# Interface changes in a nanobody designed against a BlaI family repressor

The starting design is a 116-residue nanobody set against the helices, strands and loops of a BlaI family transcriptional regulator (penicillinase repressor) from Desulfitobacterium.

Target sequence: MANKKVGLSDSEWKILKVLWEHYPLSCRQIENQLKEDTGWTRHDIFSFLKRMEVKGAVHRKEASPHHLYYPILDYQEAVADETRSFLKKLWDGNLGLMVSSMVREEKLGEKEIDELMKSLQEAKKGLGGELK

Starting nanobody: QVQLQESGGGLVQAGGSLRLSCVASGRISDDDLHVWFRQAPGKERKFVAAIYRGDPSYAESVKGRFTISRDNAKNTVHLQMNSLKPEDTAVYYCHSRFRRSFPGYWGKGTQVTVSS

Computed backbone of the complex, before any changes:
């Protein structure tokens, strides 16, 4: 099995979310999309993009007047990898333990537990969590 | 839900050419991002080429040798591979990403083997 991808940083997640919605974008266009939320400079964005390119998360197309960036990492793969990494890191891959702990620690009410049970029943029917 | 199927792989001598096709079960549009990846034995999957609104882009290792194109009438994306080298040996995967669509779609892959 190929080594699973190293997790994305919070910064890289924000940039990928912008790219998944608005590809392709230049570095300046990414900065403009994130200015209100982050205050990051163009230099910050450029640094993040370089690391993401090395990781294979984005592709930089050389273009004039500005290079353009495409999201290469698939959204569902990124979500699945992040979820799996979290589960492995904190729960040693034991989903049942994680859910049990959350029910107990978060003091979920009966309504919330019923909703969770319903979701699990639908997932069981649908295999892999796809619902219609 | 869109299904993708690659074809056109095979065995070819170095210097030869192959044309890969990726047929989509649903209609594709100019606003979709179509990507070819490849995975050599024991290696990570790597970007090869992408096309968006008729604008192609390529990994440096294939520039000038490979051409990506799209035929909307046939719901097909092509990868023309010329001047093939043994290093191009890999399983080639078609991937289509629809804006804000979840999930993106992958084909099952087609083997390309380049002998010296």

Residues are numbered sequentially along each chain, not by an antibody scheme. CDR1 and CDR2 meet target Tyr23 and Tyr70, and CDR2 also lies against His59 and Lys61. CDR3 touches the target around Trp20 to Tyr23 and Pro71 to Gln76, while framework phenylalanines cover target Ile72. Every structure here is modelled, and every binding outcome is predicted from such a model rather than measured.

Each design is built on and compared with the working design, the best so far.

## 1. Y58L and R99F

Bearing Y58L and R99F, the binder is predicted to bind less strongly. Its Arg99 hydrogen-bonds to the backbone of target Glu21 and Tyr23, whereas its Tyr58 only grazes target His59. The variant has no reliable pose, but a phenyl ring cannot donate those bonds, which may explain the loss.

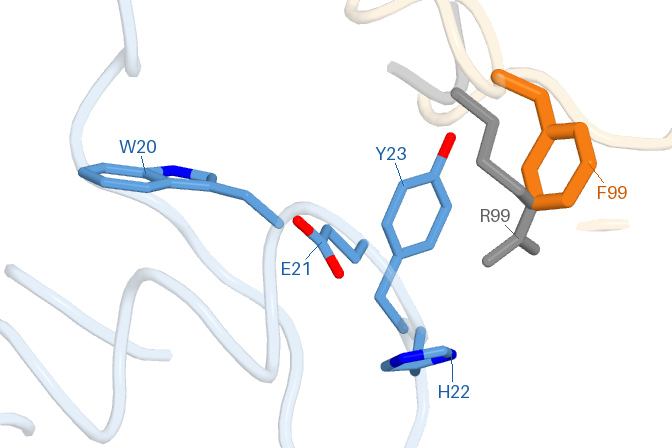
R99F, with the old side chain in gray, the new one in orange, and target Trp20, Glu21, His22 and Tyr23 in blue. Each close-up shows one of several predicted models, with close polar atoms joined by dashes; the text counts only contacts that most of the models share.

## 2. D55N and G104I

The predicted outcome of D55N and G104I is a large loss of engagement. Asparagine removes the charge that pairs binder Asp55 with target Lys61, and isoleucine adds bulk where the Gly104 backbone bonds to target Asp74. Either could be harmful, but the new contacts are too uncertain to tell.

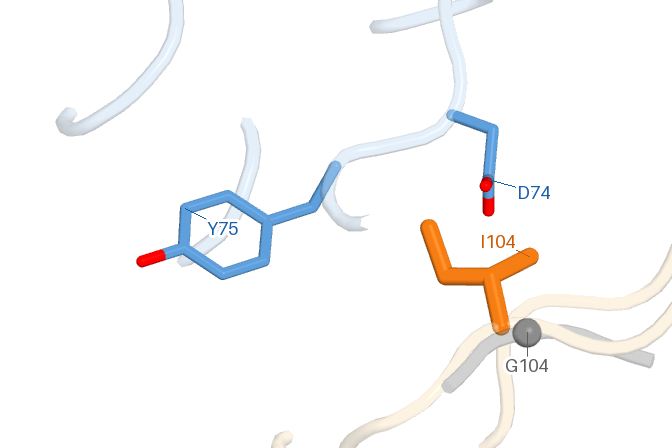
G104I beside target Asp74 and Tyr75.

## 3. Y52L, R97Y and R99E

As a result of Y52L, R97Y and R99E, predicted affinity decreases. Binder Leu52 retains target Pro24 and Tyr70 but loses Tyr23. Binder Tyr97 rests against Trp20 and Tyr23 without the hydrogen bonds of Arg97, and Glu99 finds no lasting partner, perhaps repelled by target Glu21. Nearby, binder Arg100 gains contact with Tyr23 but loses its salt bridge to Glu21.

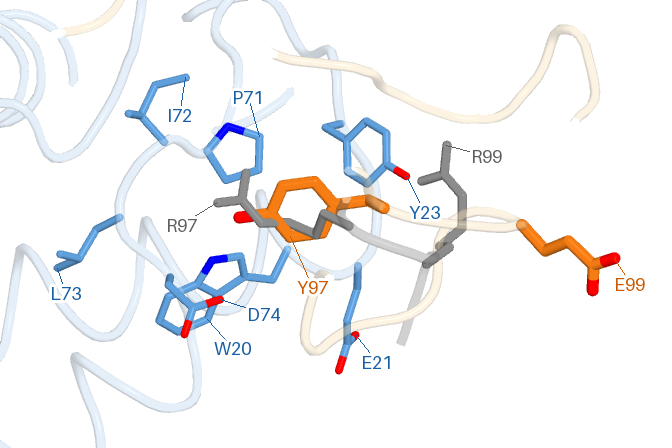
R97Y and R99E with target residues including Trp20, Glu21, Tyr23 and Pro71.

## 4. L33I, S57N and R97Q

If L33I, S57N and R97Q were made, binding would be expected to suffer severely. In the working design, Leu33 lies against target Tyr23 and Tyr70, Ser57 hydrogen-bonds to His59, and Arg97 reaches Trp20, Tyr23 and Pro71. All three CDRs change together and no dependable pose emerges, so the cause is unresolved.

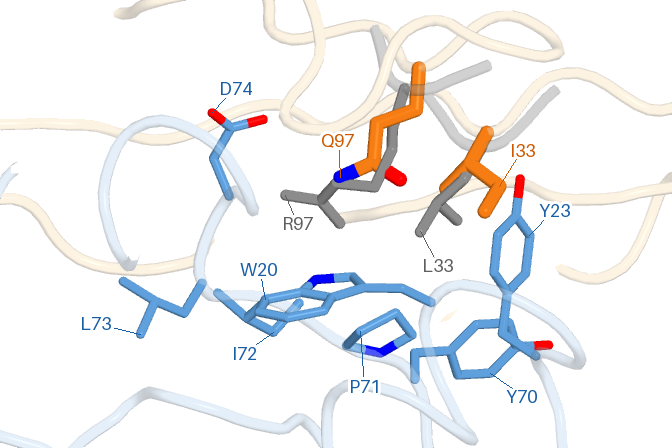
R97Q and L33I overlaid on the earlier pose, near target Trp20, Tyr23, Tyr70 and Pro71.

## 5. D55F, P56R and F102Y

According to the structural model, D55F, P56R and F102Y greatly decrease binding. Target Lys61 normally pairs with binder Asp55 and bonds to the Pro56 backbone, while binder Phe102 touches target Tyr75. Removing an acid and adding a positive charge beside that lysine is plausibly unfavorable, although the variant cannot be placed with confidence.

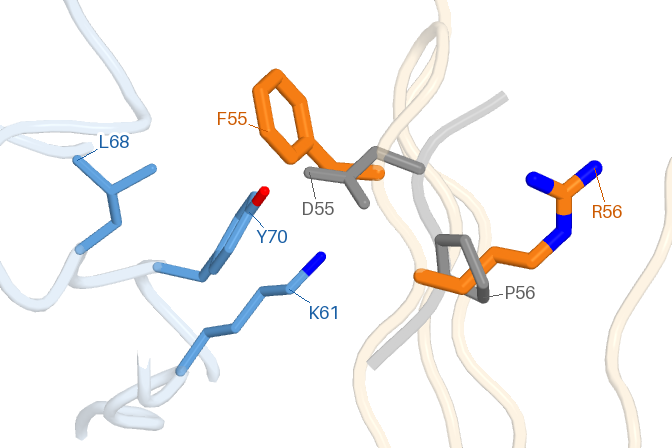
D55F and P56R overlaid on the earlier pose, near target Lys61, Leu68 and Tyr70.

## 6. Y52H and R97L

Bearing Y52H and R97L, the binder is predicted to bind more strongly. Its His52 preserves the packing against target Tyr23, Pro24 and Tyr70. Its Leu97 gives up the arginine's contacts with Trp20 and Pro71, but keeps the backbone bond to Tyr23 and now packs against that residue. A compact nonpolar side chain may suit this aromatic patch, though neither change is tested alone. The gain comes despite loss of the salt bridge from binder Arg100 to Glu21, and both changes are carried forward.

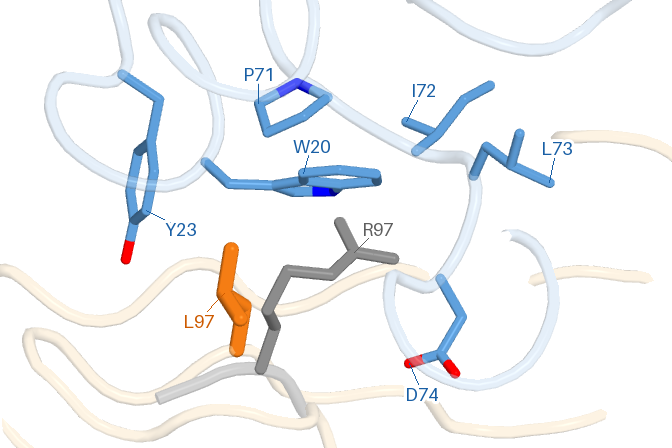
R97L among target residues including Trp20, Tyr23, Pro71 and Asp74.

## 7. L33T, Y58S and F98L

The computed outcome of L33T, Y58S and F98L is a steep loss of engagement. Binder Leu33 sits against target Tyr23, Tyr70 and Pro71, whereas Tyr58 and Phe98 hardly reach the target. The smaller, polar threonine may cover this patch poorly, but without a trustworthy pose, indirect effects of removing the aromatic rings remain possible.

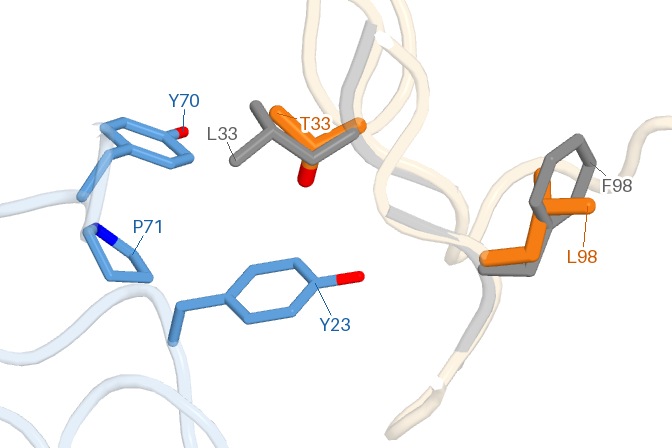
L33T and F98L overlaid on the earlier pose, near target Tyr23, Tyr70 and Pro71.

## 8. L33W and S57M

As a result of L33W and S57M, predicted affinity falls sharply. Tryptophan may be too large for the space Leu33 occupies beside target Tyr23 and Tyr70, and methionine lacks the hydroxyl with which Ser57 bonds to target His59. No clear pose is available to test either explanation.

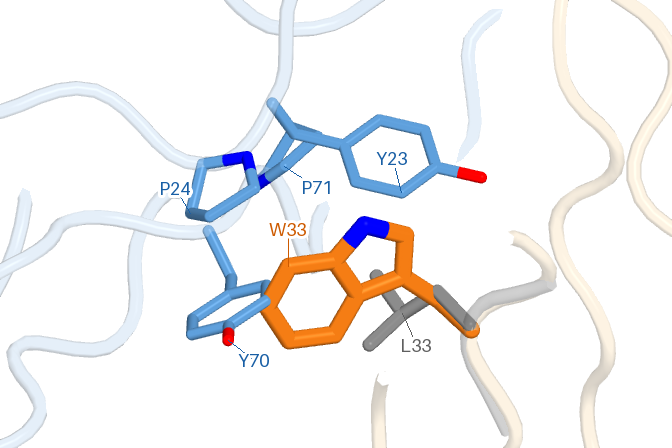
L33W overlaid on the earlier pose, near target Tyr23, Pro24, Tyr70 and Pro71.

## 9. H52K and P103Q

If H52K and P103Q were made, binding would be expected to weaken greatly. A flexible cation replaces the His52 ring that rests on target Tyr23, Pro24 and Tyr70, and glutamine replaces the rigid Pro103 beside target Gln76. Poorer packing or a looser CDR3 could contribute, but the variant's placement is uncertain.

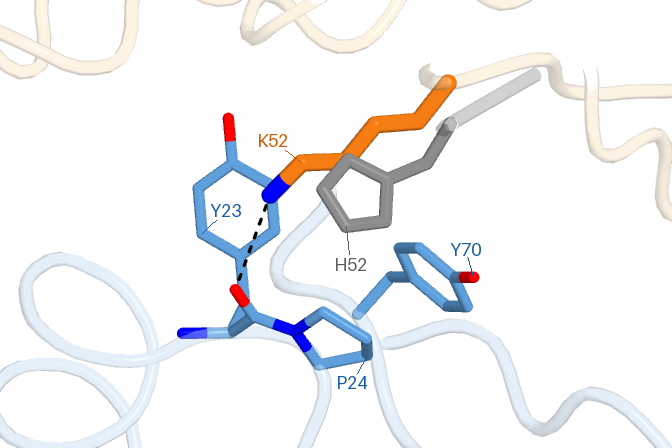
H52K beside target Tyr23, Pro24 and Tyr70.

## 10. P56T and S57V

According to the model, P56T and S57V strongly decrease binding. Both positions face a target strand, where the binder's Pro56 backbone bonds to Lys61 and its Ser57 bonds to His59. Valine loses the hydroxyl and may be too short to compensate through packing, although no reliable pose confirms this.

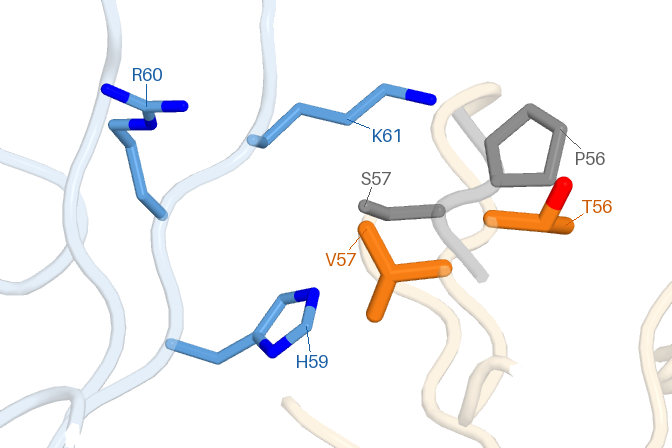
S57V and P56T beside target His59, Arg60 and Lys61.

## 11. S57L, F98E and P103V

Bearing S57L, F98E and P103V, the binder is predicted to hold the target more tightly. Its Leu57 forfeits the hydrogen bond to His59 but packs across target His59, Lys61 and, newly, Tyr70. Binder Glu98 loses the faint contact with Tyr23, and Val103 touches Gln76 as proline does.

Elsewhere, binder Glu44 meets target Lys4 and the Tyr58 backbone bonds to His59, while binder His95 leaves Asp74. Leucine's longer reach is a plausible contributor, though it is not isolated. All three changes enter the working design.

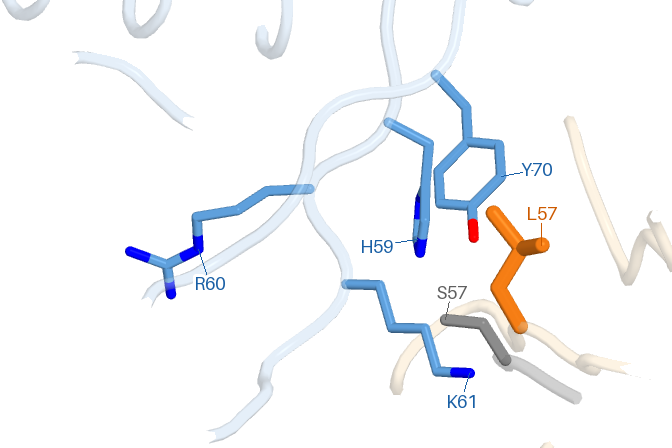
S57L with target His59, Arg60, Lys61 and Tyr70.

## 12. P56T and F102G

The predicted outcome of P56T and F102G is improved engagement. Binder Thr56 keeps the backbone bond to target Lys61, so the loss in design 10 probably reflects valine or the pairing. Gly102 gives up packing against target Trp20 and Glu21 but retains its main-chain bond with Tyr75.

Binder Arg100 now forms a main-chain bond with Trp20, Arg99 touches Glu21 and His95 returns to Asp74, although the Tyr58 bond disappears. Removing the ring may let CDR3 settle closer. Both changes are kept.

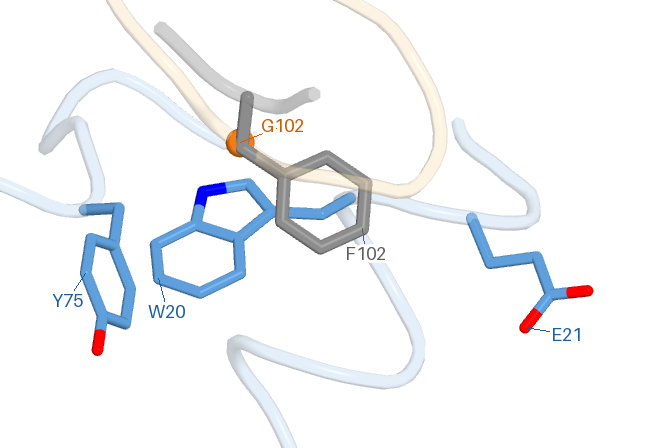
F102G beside target Trp20, Glu21 and Tyr75.

## 13. L33I and V103Y

With L33I and V103Y, predicted affinity roughly holds. Binder Ile33 stays against target Tyr23 and Tyr70, adding Pro71 but losing a backbone bond to Tyr23. Binder Tyr103 leans more fully on Gln76, and CDR2 gains contacts with target Lys61 and Tyr70. These additions bring no clear benefit, and the working design is unchanged.

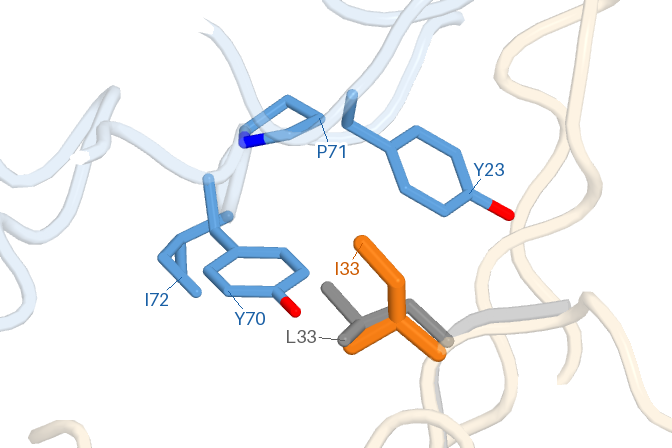
L33I with target Tyr23, Tyr70, Pro71 and Ile72.

## 14. L97Q and R99Q

If L97Q and R99Q were made, the model predicts that binding would be compromised. Binder Gln97 trades packing against target Trp20, Pro71 and Asp74 for a hydrogen bond to the Tyr75 backbone. Gln99 holds target Tyr23 but releases Glu21. The bonds from binder Gly102 to Tyr75 and Trp106 to Asp74 also vanish. The new polar contact apparently cannot repay these losses.

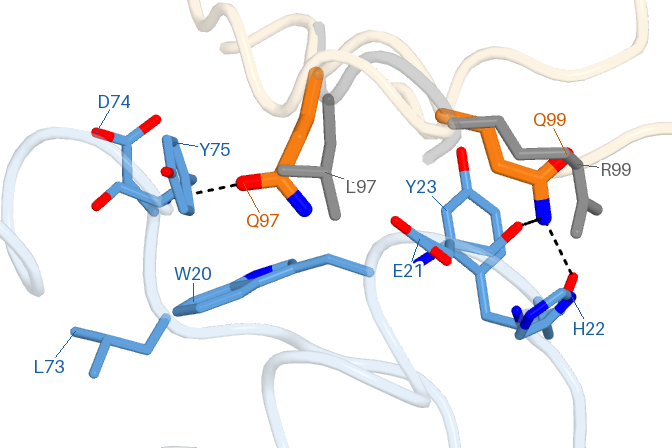
R99Q and L97Q with target residues including Trp20, Glu21, Tyr23, Asp74 and Tyr75.

## 15. S29F and R53L

According to the model, S29F and R53L leave binding essentially unaffected. Neither binder position makes a persistent target contact before or after, so the added hydrophobic surface seems to go unused. Neither change is kept.

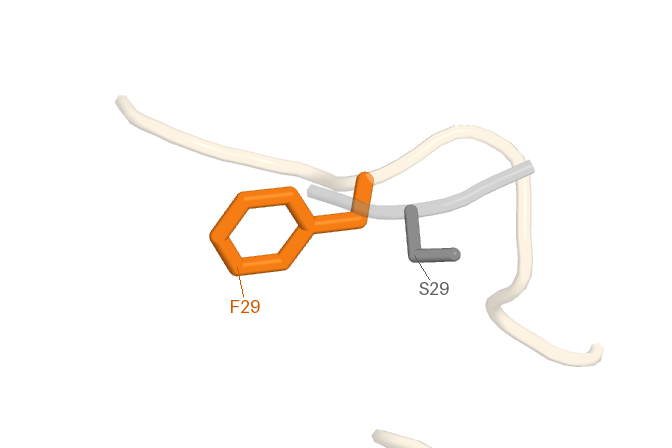
S29F, with no target residue near enough to draw.

## 16. T56V, L57S and R100K

Bearing T56V, L57S and R100K, the binder is predicted to bind with about the same strength. Its Val56 and Lys100 preserve the backbone bonds to target Lys61 and Trp20. Ser57 loses target Tyr70 but recovers the hydrogen bond to His59, which cautions against crediting leucine alone in design 11. The working design stands.

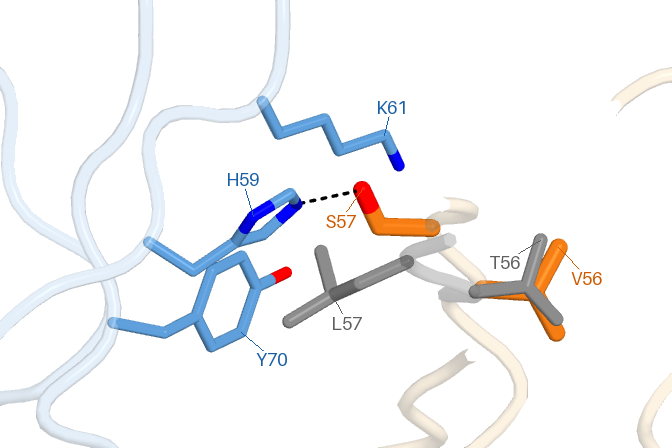
L57S and T56V beside target His59, Lys61 and Tyr70.

## The final design and what the target favors

Design 12 is the best overall, carrying Y52H, P56T, S57L, R97L, F98E, F102G and P103V. It is predicted to bind far better than the starting design, with moderate confidence in the modelled interface.

Final sequence: QVQLQESGGGLVQAGGSLRLSCVASGRISDDDLHVWFRQAPGKERKFVAAIHRGDTLYAESVKGRFTISRDNAKNTVHLQMNSLKPEDTAVYYCHSLERRSGVGYWGKGTQVTVSS

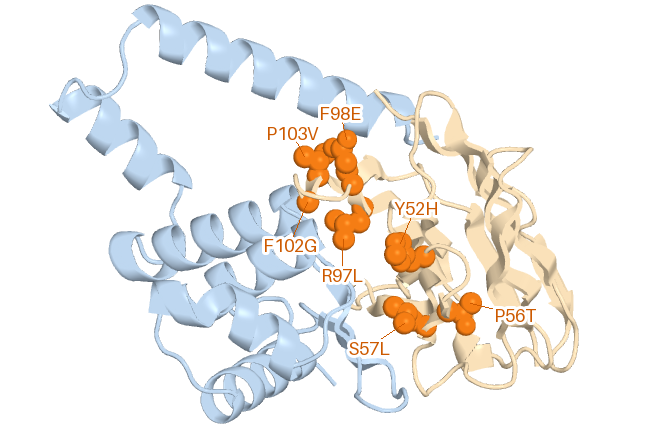
The final complex, with the target in pale blue, the binder in pale orange and the changed side chains as orange spheres.

The predictions favor moderately sized side chains against the target's Trp20, Tyr23, Tyr70 and Pro71: leucine at binder position 97, leucine or isoleucine at 33, and a ring such as histidine at 52. In CDR3, they favor Arg99 for bonding to the backbone of target Glu21 and Tyr23, and glycine at 102. Positions 56 and 100 bond through their main chains and tolerate some variation, while 57 accepts either leucine for packing or serine for hydrogen bonding.

Unchanged binder residues complete the interface. Phe37 and Phe47 cover target Ile72, Arg45 pairs with Glu77, and His95 and Trp106 bond to Asp74.

The predictions disfavor designs that replace binder Asp55, Tyr58, Arg99 or Gly104, or that carry threonine or tryptophan at 33, lysine or leucine at 52, asparagine, methionine or valine at 57, or glutamine or tyrosine at 97. Because every design combines changes, these preferences remain inferences about individual positions.